A tryptophan on a surface loop offers its broad indole ring near the middle of this binding site on maltose O-acetyltransferase from Syntrophomonadaceae. Around it, mostly on loops, lies a mixture of aromatic, aliphatic, polar and charged side chains, which a 63-residue minibinder meets with two helices.

Target sequence: MFELLYDAISTWRVKQKLTSYGDNIRARNAGWLWLGENSEVHVGNNVLLERKVRISTGKNARIYIDDNSYIGDYSNILAVKEITIGKDCAISWHVCFMDTTSHSIGVKGEKPRTKIEPIRVEDHVWIGIRAVILKGVTVGQGAIIANNAVVTKDVPPFTMVAGNPAKVIKEDVIWE

Starting binder sequence: MKLSKKEKKTEERFARYRKYDRKSMAVLEAADAKGAQLSVEDIEEFELANFDQLDEFIAQYRS

Predicted complex (target, then binder):
Amino acid sequence: MFELLYDAISTWRVKQKLTSYGDNIRARNAGWLWLGENSEVHVGNNVLLERKVRISTGKNARIYIDDNSYIGDYSNILAVKEITIGKDCAISWHVCFMDTTSHSIGVKGEKPRTKIEPIRVEDHVWIGIRAVILKGVTVGQGAIIANNAVVTKDVPPFTMVAGNPAKVIKEDVIWE
Amino acid sequence: MKLSKKEKKTEERFARYRKYDRKSMAVLEAADAKGAQLSVEDIEEFELANFDQLDEFIAQYRS
Repeated sequence: MFELLYDAISTWRVKQKLTSYGDNIRARNAGWLWLGENSEVHVGNNVLLERKVRISTGKNARIYIDDNSYIGDYSNILAVKEITIGKDCAISWHVCFMDTTSHSIGVKGEKPRTKIEPIRVEDHVWIGIRAVILKGVTVGQGAIIANNAVVTKDVPPFTMVAGNPAKVIKEDVIWE
Repeated sequence: MKLSKKEKKTEERFARYRKYDRKSMAVLEAADAKGAQLSVEDIEEFELANFDQLDEFIAQYRS
């Protein structure tokens, strides 16, 4: 009883900050939404943000979380440009998305630059506990990102990747 | 408010994910406590594990 009311209040608070949202969304015991100027966060239908999920955006950033997707406890979505999560995705606990290096970096003799590249997670992707998805990565449809993986490059559809940096360890995977 | 059949199936799926994540986290915490690292073969088996296999992993790391 009290948990359902608490979740309803939490969901209401999150909805006040979303640019758009579909039907049957929930945000349980929301962490925070720290949204930059002119940023947008769009959530589709049947999306669940579990407890202490954090969403942070830079100025003009875009986040899309499509239908039937699950974002697990303590996961952190940091978008400076754009992060897209497709339909029917399962994002586990403590997952981190970051589409930027945060600091300007470079090689000696060149001007340092912050590197910002969008992240795209295709449909029906499973991202394991404590995985990190870094700037510029596209995670292909149906892929599995193993627990603790650090993904620095695109992941082919229907593959399992593991490790830091993540590498393909199995092809032709399915999950439910 | 009453959920549709499709919404109810989605909620059941999410409940399954939550339960799976709880068990998977217990495995990772037990492995961390022992300083254990998973081989490539162990990672694959862990990621494809069902609930009973996760319990076996937990037992493996706890003594």

The binder's first helix runs from target Asn24 past Tyr70 and that tryptophan, Trp93, to Arg130. Its second helix covers target Asn147, Met160 and Lys170. All structures and outcomes here are computed predictions, judged at the interface, and none is measured. Each variant is made from the running best, initially the starting design. Edited residues belong to the binder, and the partners they touch belong to the target.

Leu3→Phe + Asp32→Lys changes a loop residue that grazes target Asn24 and an aspartate that forms a salt bridge with Arg130. This variant's predicted binding is far weaker than that of the running best. It cannot be placed on the target with confidence, so there are no new contacts to read. A lysine facing Arg130 plausibly turns attraction into repulsion, though Phe3 may contribute.

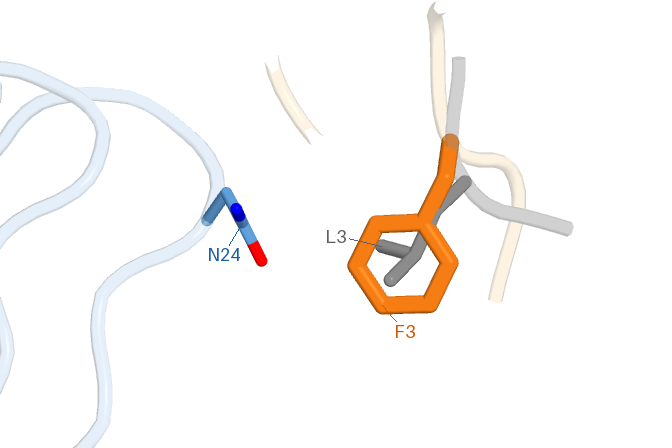
Leu3→Phe is shown near target Asn24, with the old side chain gray, the new one orange and target residues blue. Throughout, dashed lines are the polar contacts of just the one model drawn; the discussion ignores those that don't recur across predictions.

In Arg13→Tyr + Glu47→Phe, the arginine only brushes target Asn68 and Asp88, while the glutamate lies against Ala146, Asn147 and Met160 and hydrogen-bonds to the backbone and side chain of Asn147. The variant shows much poorer predicted binding. No reliable arrangement emerges, perhaps because phenylalanine cannot supply those hydrogen bonds.

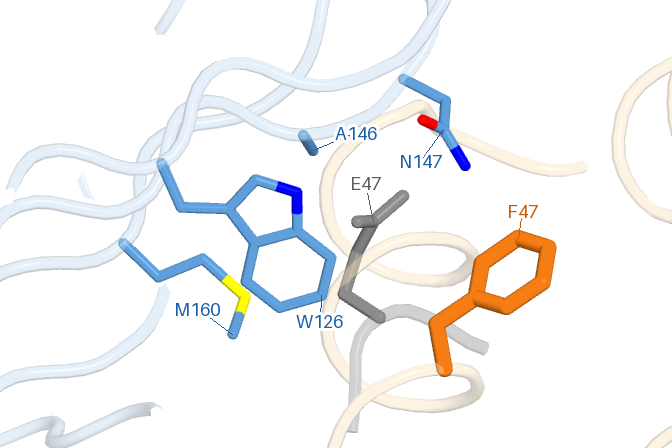
Glu47→Phe, overlaid on the earlier design's pose, appears with target Trp126, Ala146, Asn147 and Met160.

Phe14→His + Asp21→Asn replaces a ring resting on target Leu48, Asn68, Ser69 and Tyr70, and an aspartate that hydrogen-bonds to Ser92 and touches Trp93. On this prediction, the pair would make binding about the same. His14 keeps Leu48 and Tyr70 and hydrogen-bonds to the Asn68 backbone, while Asn21 repeats the aspartate's contacts. Similar shapes probably explain the tolerance, and neither edit is carried forward.

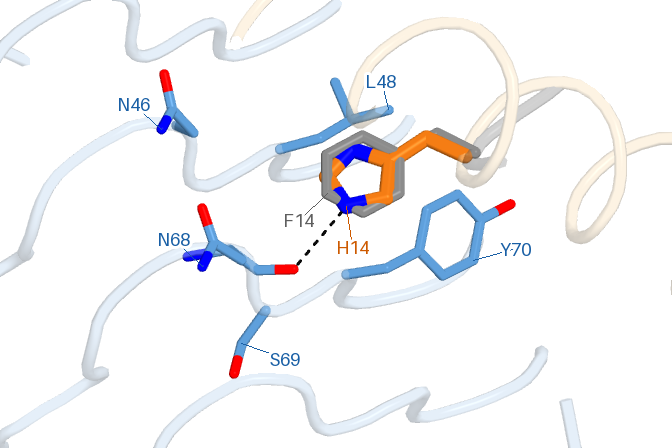
Phe14→His is shown among target Leu48, Asn68, Ser69 and Tyr70.

Met25→Ile + Glu47→Gln alters the methionine lying on target Trp93 and Ile129 and the glutamate bonded to Asn147. Computed binding is on par with that of the running best, which stays in place. Ile25 keeps both partners, and Gln47 retains the hydrogen bonds while reaching Trp126 and Ile144. Binder Arg22 and Leu28 lose some packing, so gains and losses may cancel.

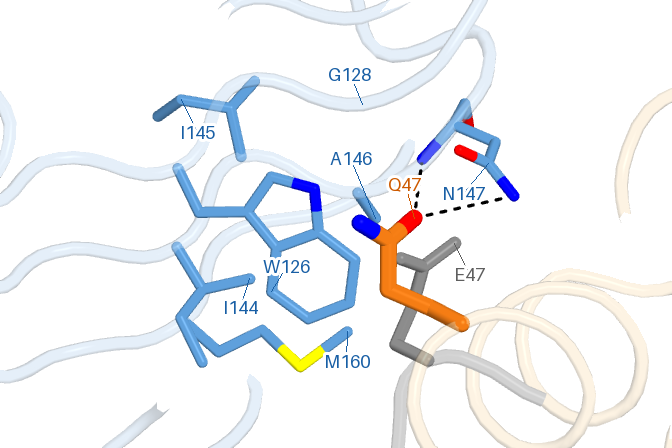
Glu47→Gln is shown with target Trp126, Ile144, Ala146, Asn147 and Met160.

Tyr17→Val + Glu44→Tyr exchanges a tyrosine set against target Tyr70, Ala90 and Trp175, and a glutamate paired with Lys170. The variant shows far poorer modelled binding, with no dependable placement. Valine is probably too short to stand in for the ring, and Tyr44 cannot form a salt bridge, so either edit could be responsible.

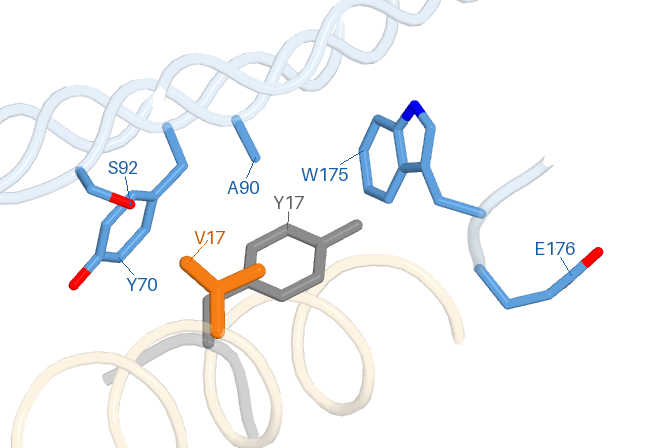
Tyr17→Val is shown beside target Tyr70, Ala90 and Trp175.

Arg16→His + Asp32→Glu involves a hydrogen bond to the backbone of target Glu176 and the salt bridge to Arg130. As predicted here, these edits would leave binding essentially unchanged, and they are not kept. His16 has no stable partner, while Glu32 preserves the bridge. This suggests that the Arg16 bond is dispensable and that either acid serves at position 32.

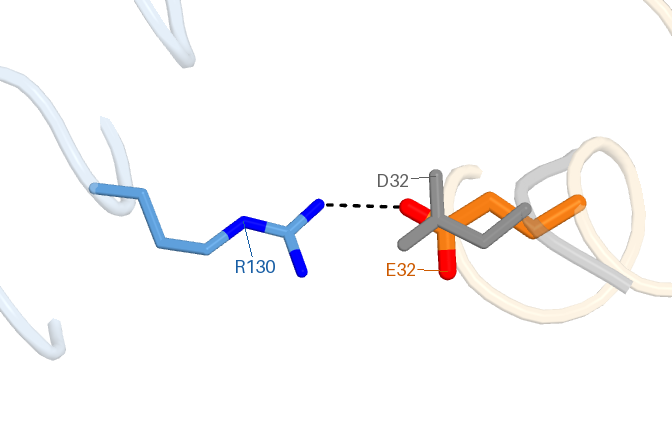
Asp32→Glu is shown with target Arg130.

Arg13→Trp + Asp21→Ala changes the arginine skimming target Asn68 and Asp88 and the aspartate at Ser92 and Trp93. Binding is expected to be much weaker than that of the running best, and the complex is too uncertain to inspect. Alanine cannot hydrogen-bond to Ser92 through its side chain, and tryptophan may crowd its neighbours, but these effects cannot be separated.

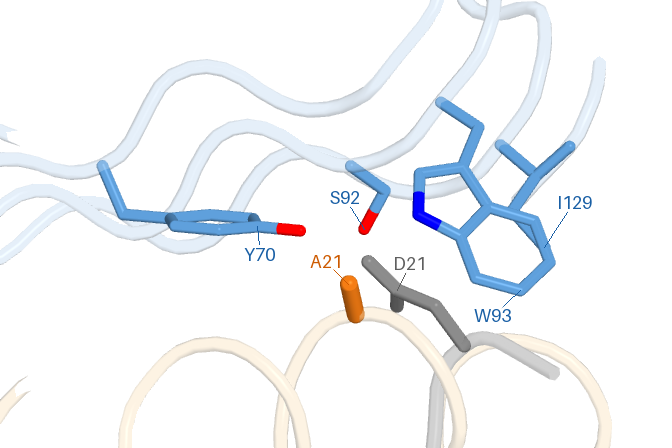
Asp21→Ala is shown with target Tyr70, Ser92, Trp93 and Ile129.

In Arg18→Tyr + Met25→Ile, the arginine forms a salt bridge with target Glu50 while sitting near the like charges of Arg26 and Arg28, and the methionine covers Trp93 and Ile129. The variant shows much poorer predicted binding and finds no convincing position. Since Ile25 is tolerated alongside Gln47, suspicion falls on Tyr18. The bridge may be worth more than relief from the nearby repulsion.

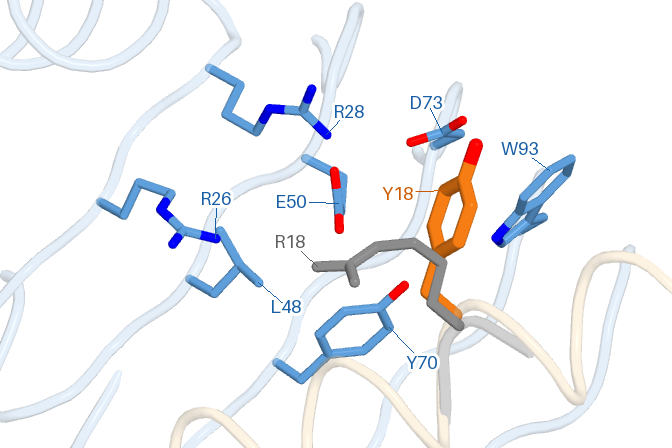
Arg18→Tyr is shown near target Arg26, Arg28 and Glu50.

Phe14→His + Ser24→Met edits the ring over target Leu48 and Tyr70 and a serine that scarcely reaches Ile129. On this prediction, the pair would make binding far stronger, and it becomes the running best. His14 again bonds to the Asn68 backbone, and Met24 lies across Ile129 and Asn147. Binder Thr10 gains packing on target Asn46 and Asn68, and binder Arg13 pairs with Asp88, although the second helix loses some contact. His14 brings no net change alongside Asn21, so the likelier source is methionine filling space that serine leaves empty, but no variant isolates it.

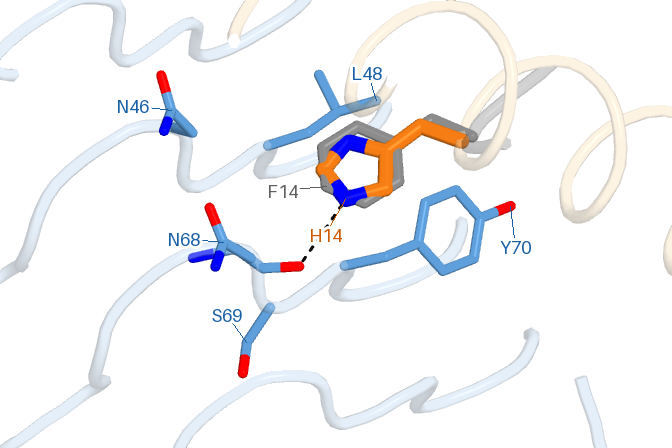
Phe14→His is shown with target Asn46, Leu48, Asn68 and Tyr70.

With His14 and Met24 in place, Tyr17→Phe + Arg22→Lys alters the ring against target Tyr70, Ala90 and Trp175, and an arginine touching Trp93 near target Arg51. Predicted binding is about level with that of the running best, which is retained. Both new side chains keep their predecessors' packing, suggesting that the hydroxyl of Tyr17 matters little.

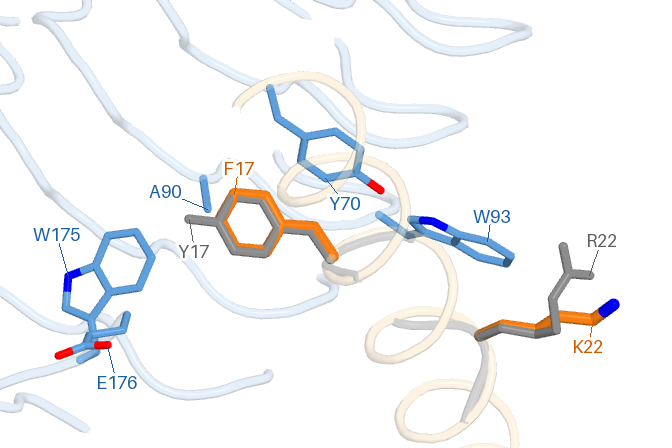
Tyr17→Phe + Arg22→Lys is shown with target Tyr70, Ala90, Trp93 and Trp175.

Asp21→Gly + Glu29→Ser replaces the aspartate beside target Trp93, now hydrogen-bonded to both Tyr70 and Ser92, and a glutamate at the fringe of Arg130. The variant shows poorer computed binding. Gly21 makes only glancing contact and Ser29 has no steady partner. The lost hydrogen bonds are a likely cause, and glycine also tends to destabilize helices.

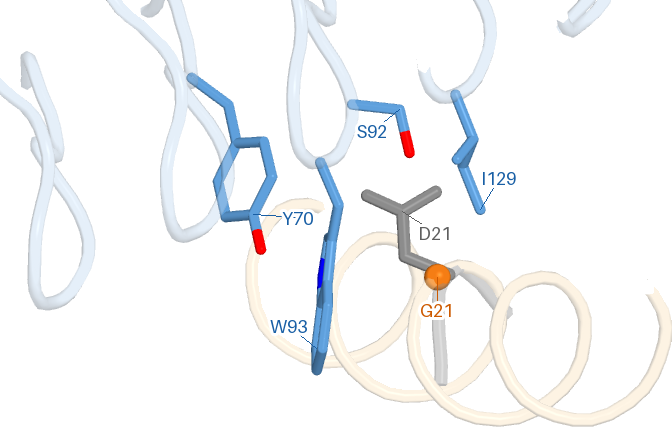
Asp21→Gly is shown beside target Tyr70, Ser92 and Trp93.

Tyr17→Met + Phe46→Leu changes the tyrosine at target Tyr70, Ala90 and Trp175, and a phenylalanine with no lasting target contact. As modelled, the edits would make binding much weaker. Met17 keeps Tyr70 and Ala90 but misses Trp175, Leu46 just grazes Asn147, and binder Arg13 loses its salt bridge. A ring may be needed to reach Trp175, though Leu46 could also disturb the binder's own packing.

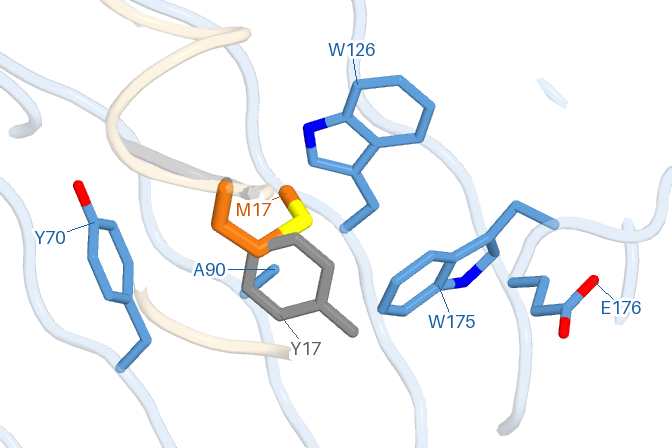
Tyr17→Met is shown with target Tyr70, Ala90, Trp126 and Trp175.

Tyr17→Gln + Glu47→Asp edits that same tyrosine and the glutamate bonded to target Asn147. This variant's predicted binding falls far below that of the running best. Asp47 keeps the hydrogen bonds, whereas Gln17, like methionine, loses Trp175. That again points toward the missing ring, without clearing the shorter acid.

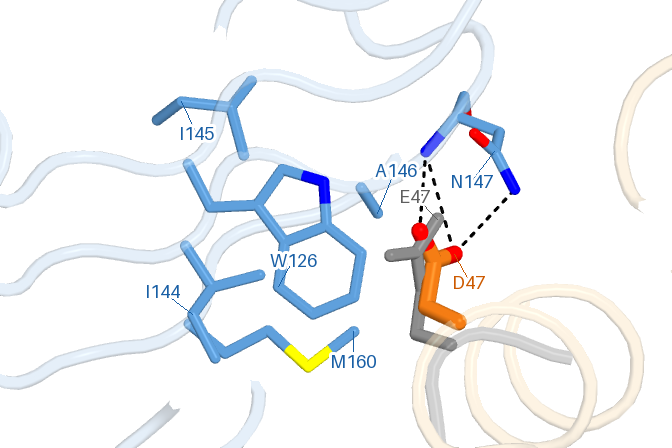
Glu47→Asp is shown with target Ala146, Asn147 and Met160.

Glu7→Asn + Asp32→Tyr swaps a glutamate resting on target Asn24 and the aspartate paired with Arg130. The variant shows far poorer expected binding and yields no trustworthy complex. As with Lys32, removing the negative charge opposite Arg130 is a plausible cause, though Asn7 is not tested alone.

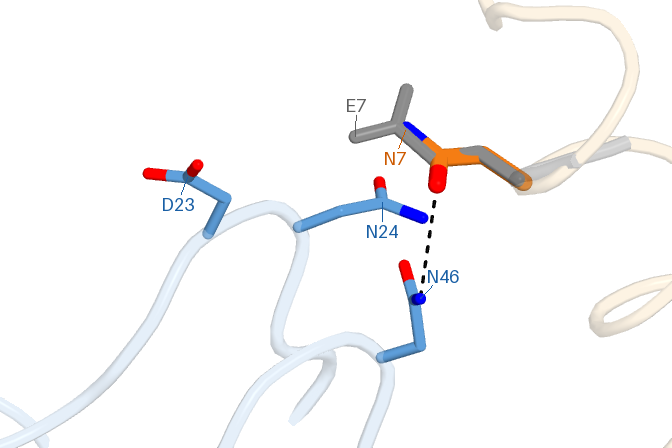
Glu7→Asn is shown near target Asp23, Asn24 and Asn46.

Tyr17→Phe + Glu47→Trp alters the ring beside target Trp175 and the glutamate at Ala146, Asn147 and Met160. On this prediction, the pair would make binding far weaker, and the binder's position is left unresolved. Phe17 is tolerated alongside Lys22, so tryptophan is the likelier problem, being bulky and ill suited to reproduce the bonds to Asn147.

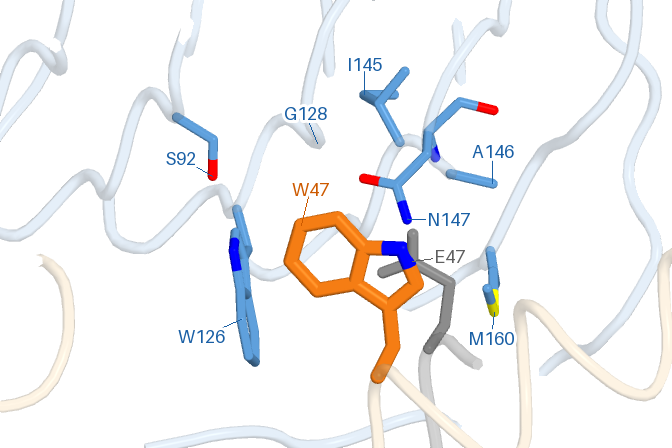
Glu47→Trp is shown with target Trp126, Ala146, Asn147 and Met160.

Glu7→Arg + Leu28→Phe changes the glutamate on target Asn24 and a leucine lying against Ile129 and Asn147. Computed binding is much weaker than that of the running best. Arg7 adds a hydrogen bond to Asn24, and Phe28 keeps Asn147 but loses Ile129. The rigid ring may fit poorly, or arginine may be unwelcome near target Arg26, but the contacts do not explain so large a drop.

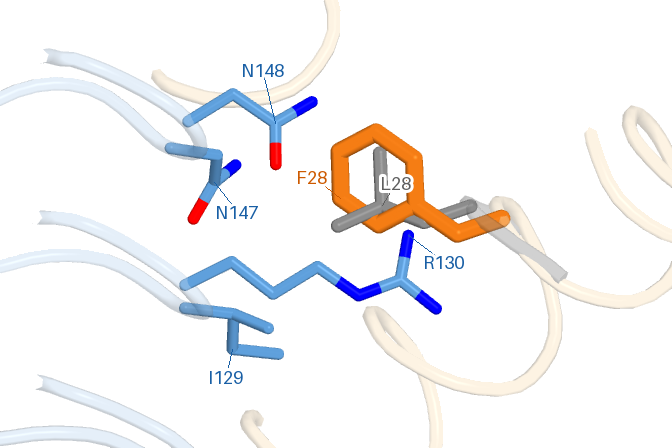
Leu28→Phe is shown with target Ile129, Arg130, Asn147 and Asn148.

Tyr20→Arg + Glu47→Gln replaces a tyrosine leaning on target Trp126 and the glutamate bonded to Asn147. The variant shows better predicted binding and becomes the running best. Arg20 stays on Trp126, Gln47 keeps the hydrogen bonds while adding Trp126 and Ile144, and binder Leu48 regains Met160. Arginine may form a cation–π interaction, in which a positive charge attracts an aromatic face. Gln47 gives no net gain alongside Ile25, so the benefit may come from Arg20 or from the combination.

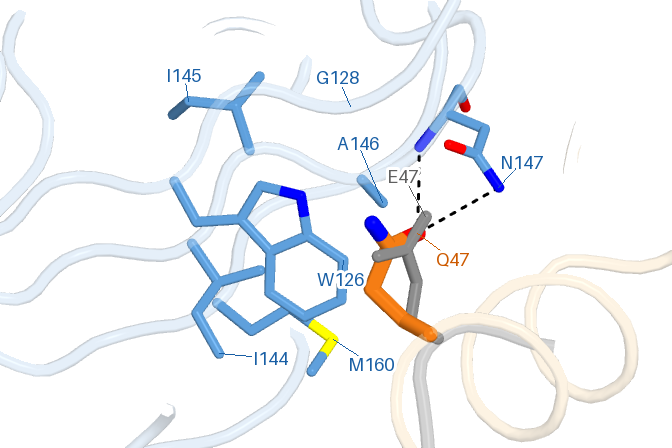
Glu47→Gln is shown among target Trp126, Ile144, Asn147 and Met160.

The best design overall carries Phe14→His + Tyr20→Arg + Ser24→Met + Glu47→Gln and is predicted to bind far more strongly than the start.

Final binder sequence: MKLSKKEKKTEERHARYRKRDRKMMAVLEAADAKGAQLSVEDIEEFQLANFDQLDEFIAQYRS

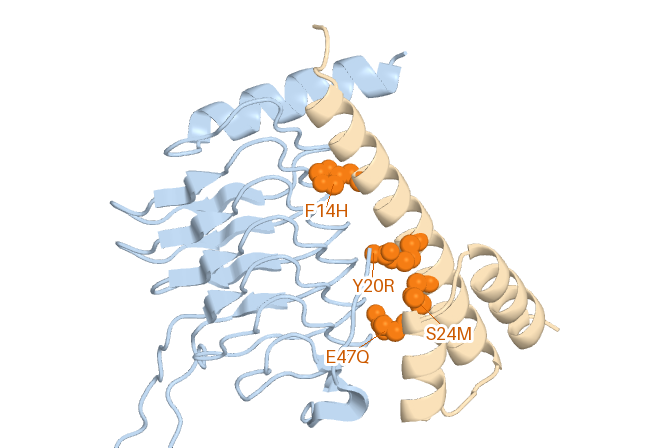
The whole final complex is shown with the target pale blue, the binder pale orange and the side chains that differ from the start as orange spheres.

Because the edits come in pairs, the preferences of single positions remain inferences. Along the binder's first helix, the predictions favor histidine or phenylalanine at 14 against target Leu48 and Tyr70, tyrosine or phenylalanine at 17 to reach Trp175, and aspartate or asparagine at 21 to hydrogen-bond with Ser92. Around target Ile129 they favor nonaromatic, hydrophobic side chains: methionine at 24, methionine or isoleucine at 25, and leucine at 28. They also favor matched charges, with arginine at 18 facing target Glu50 and an acid at 32 facing Arg130.

On the second helix, the predictions favor keeping glutamate at 44 opposite target Lys170, and glutamine or glutamate at 47 to bond with Asn147, ideally glutamine together with arginine at 20 on Trp126. They argue against large aromatics at 47, loss of the ring at 17, alanine or glycine at 21, and giving up the charges at 18 and 32.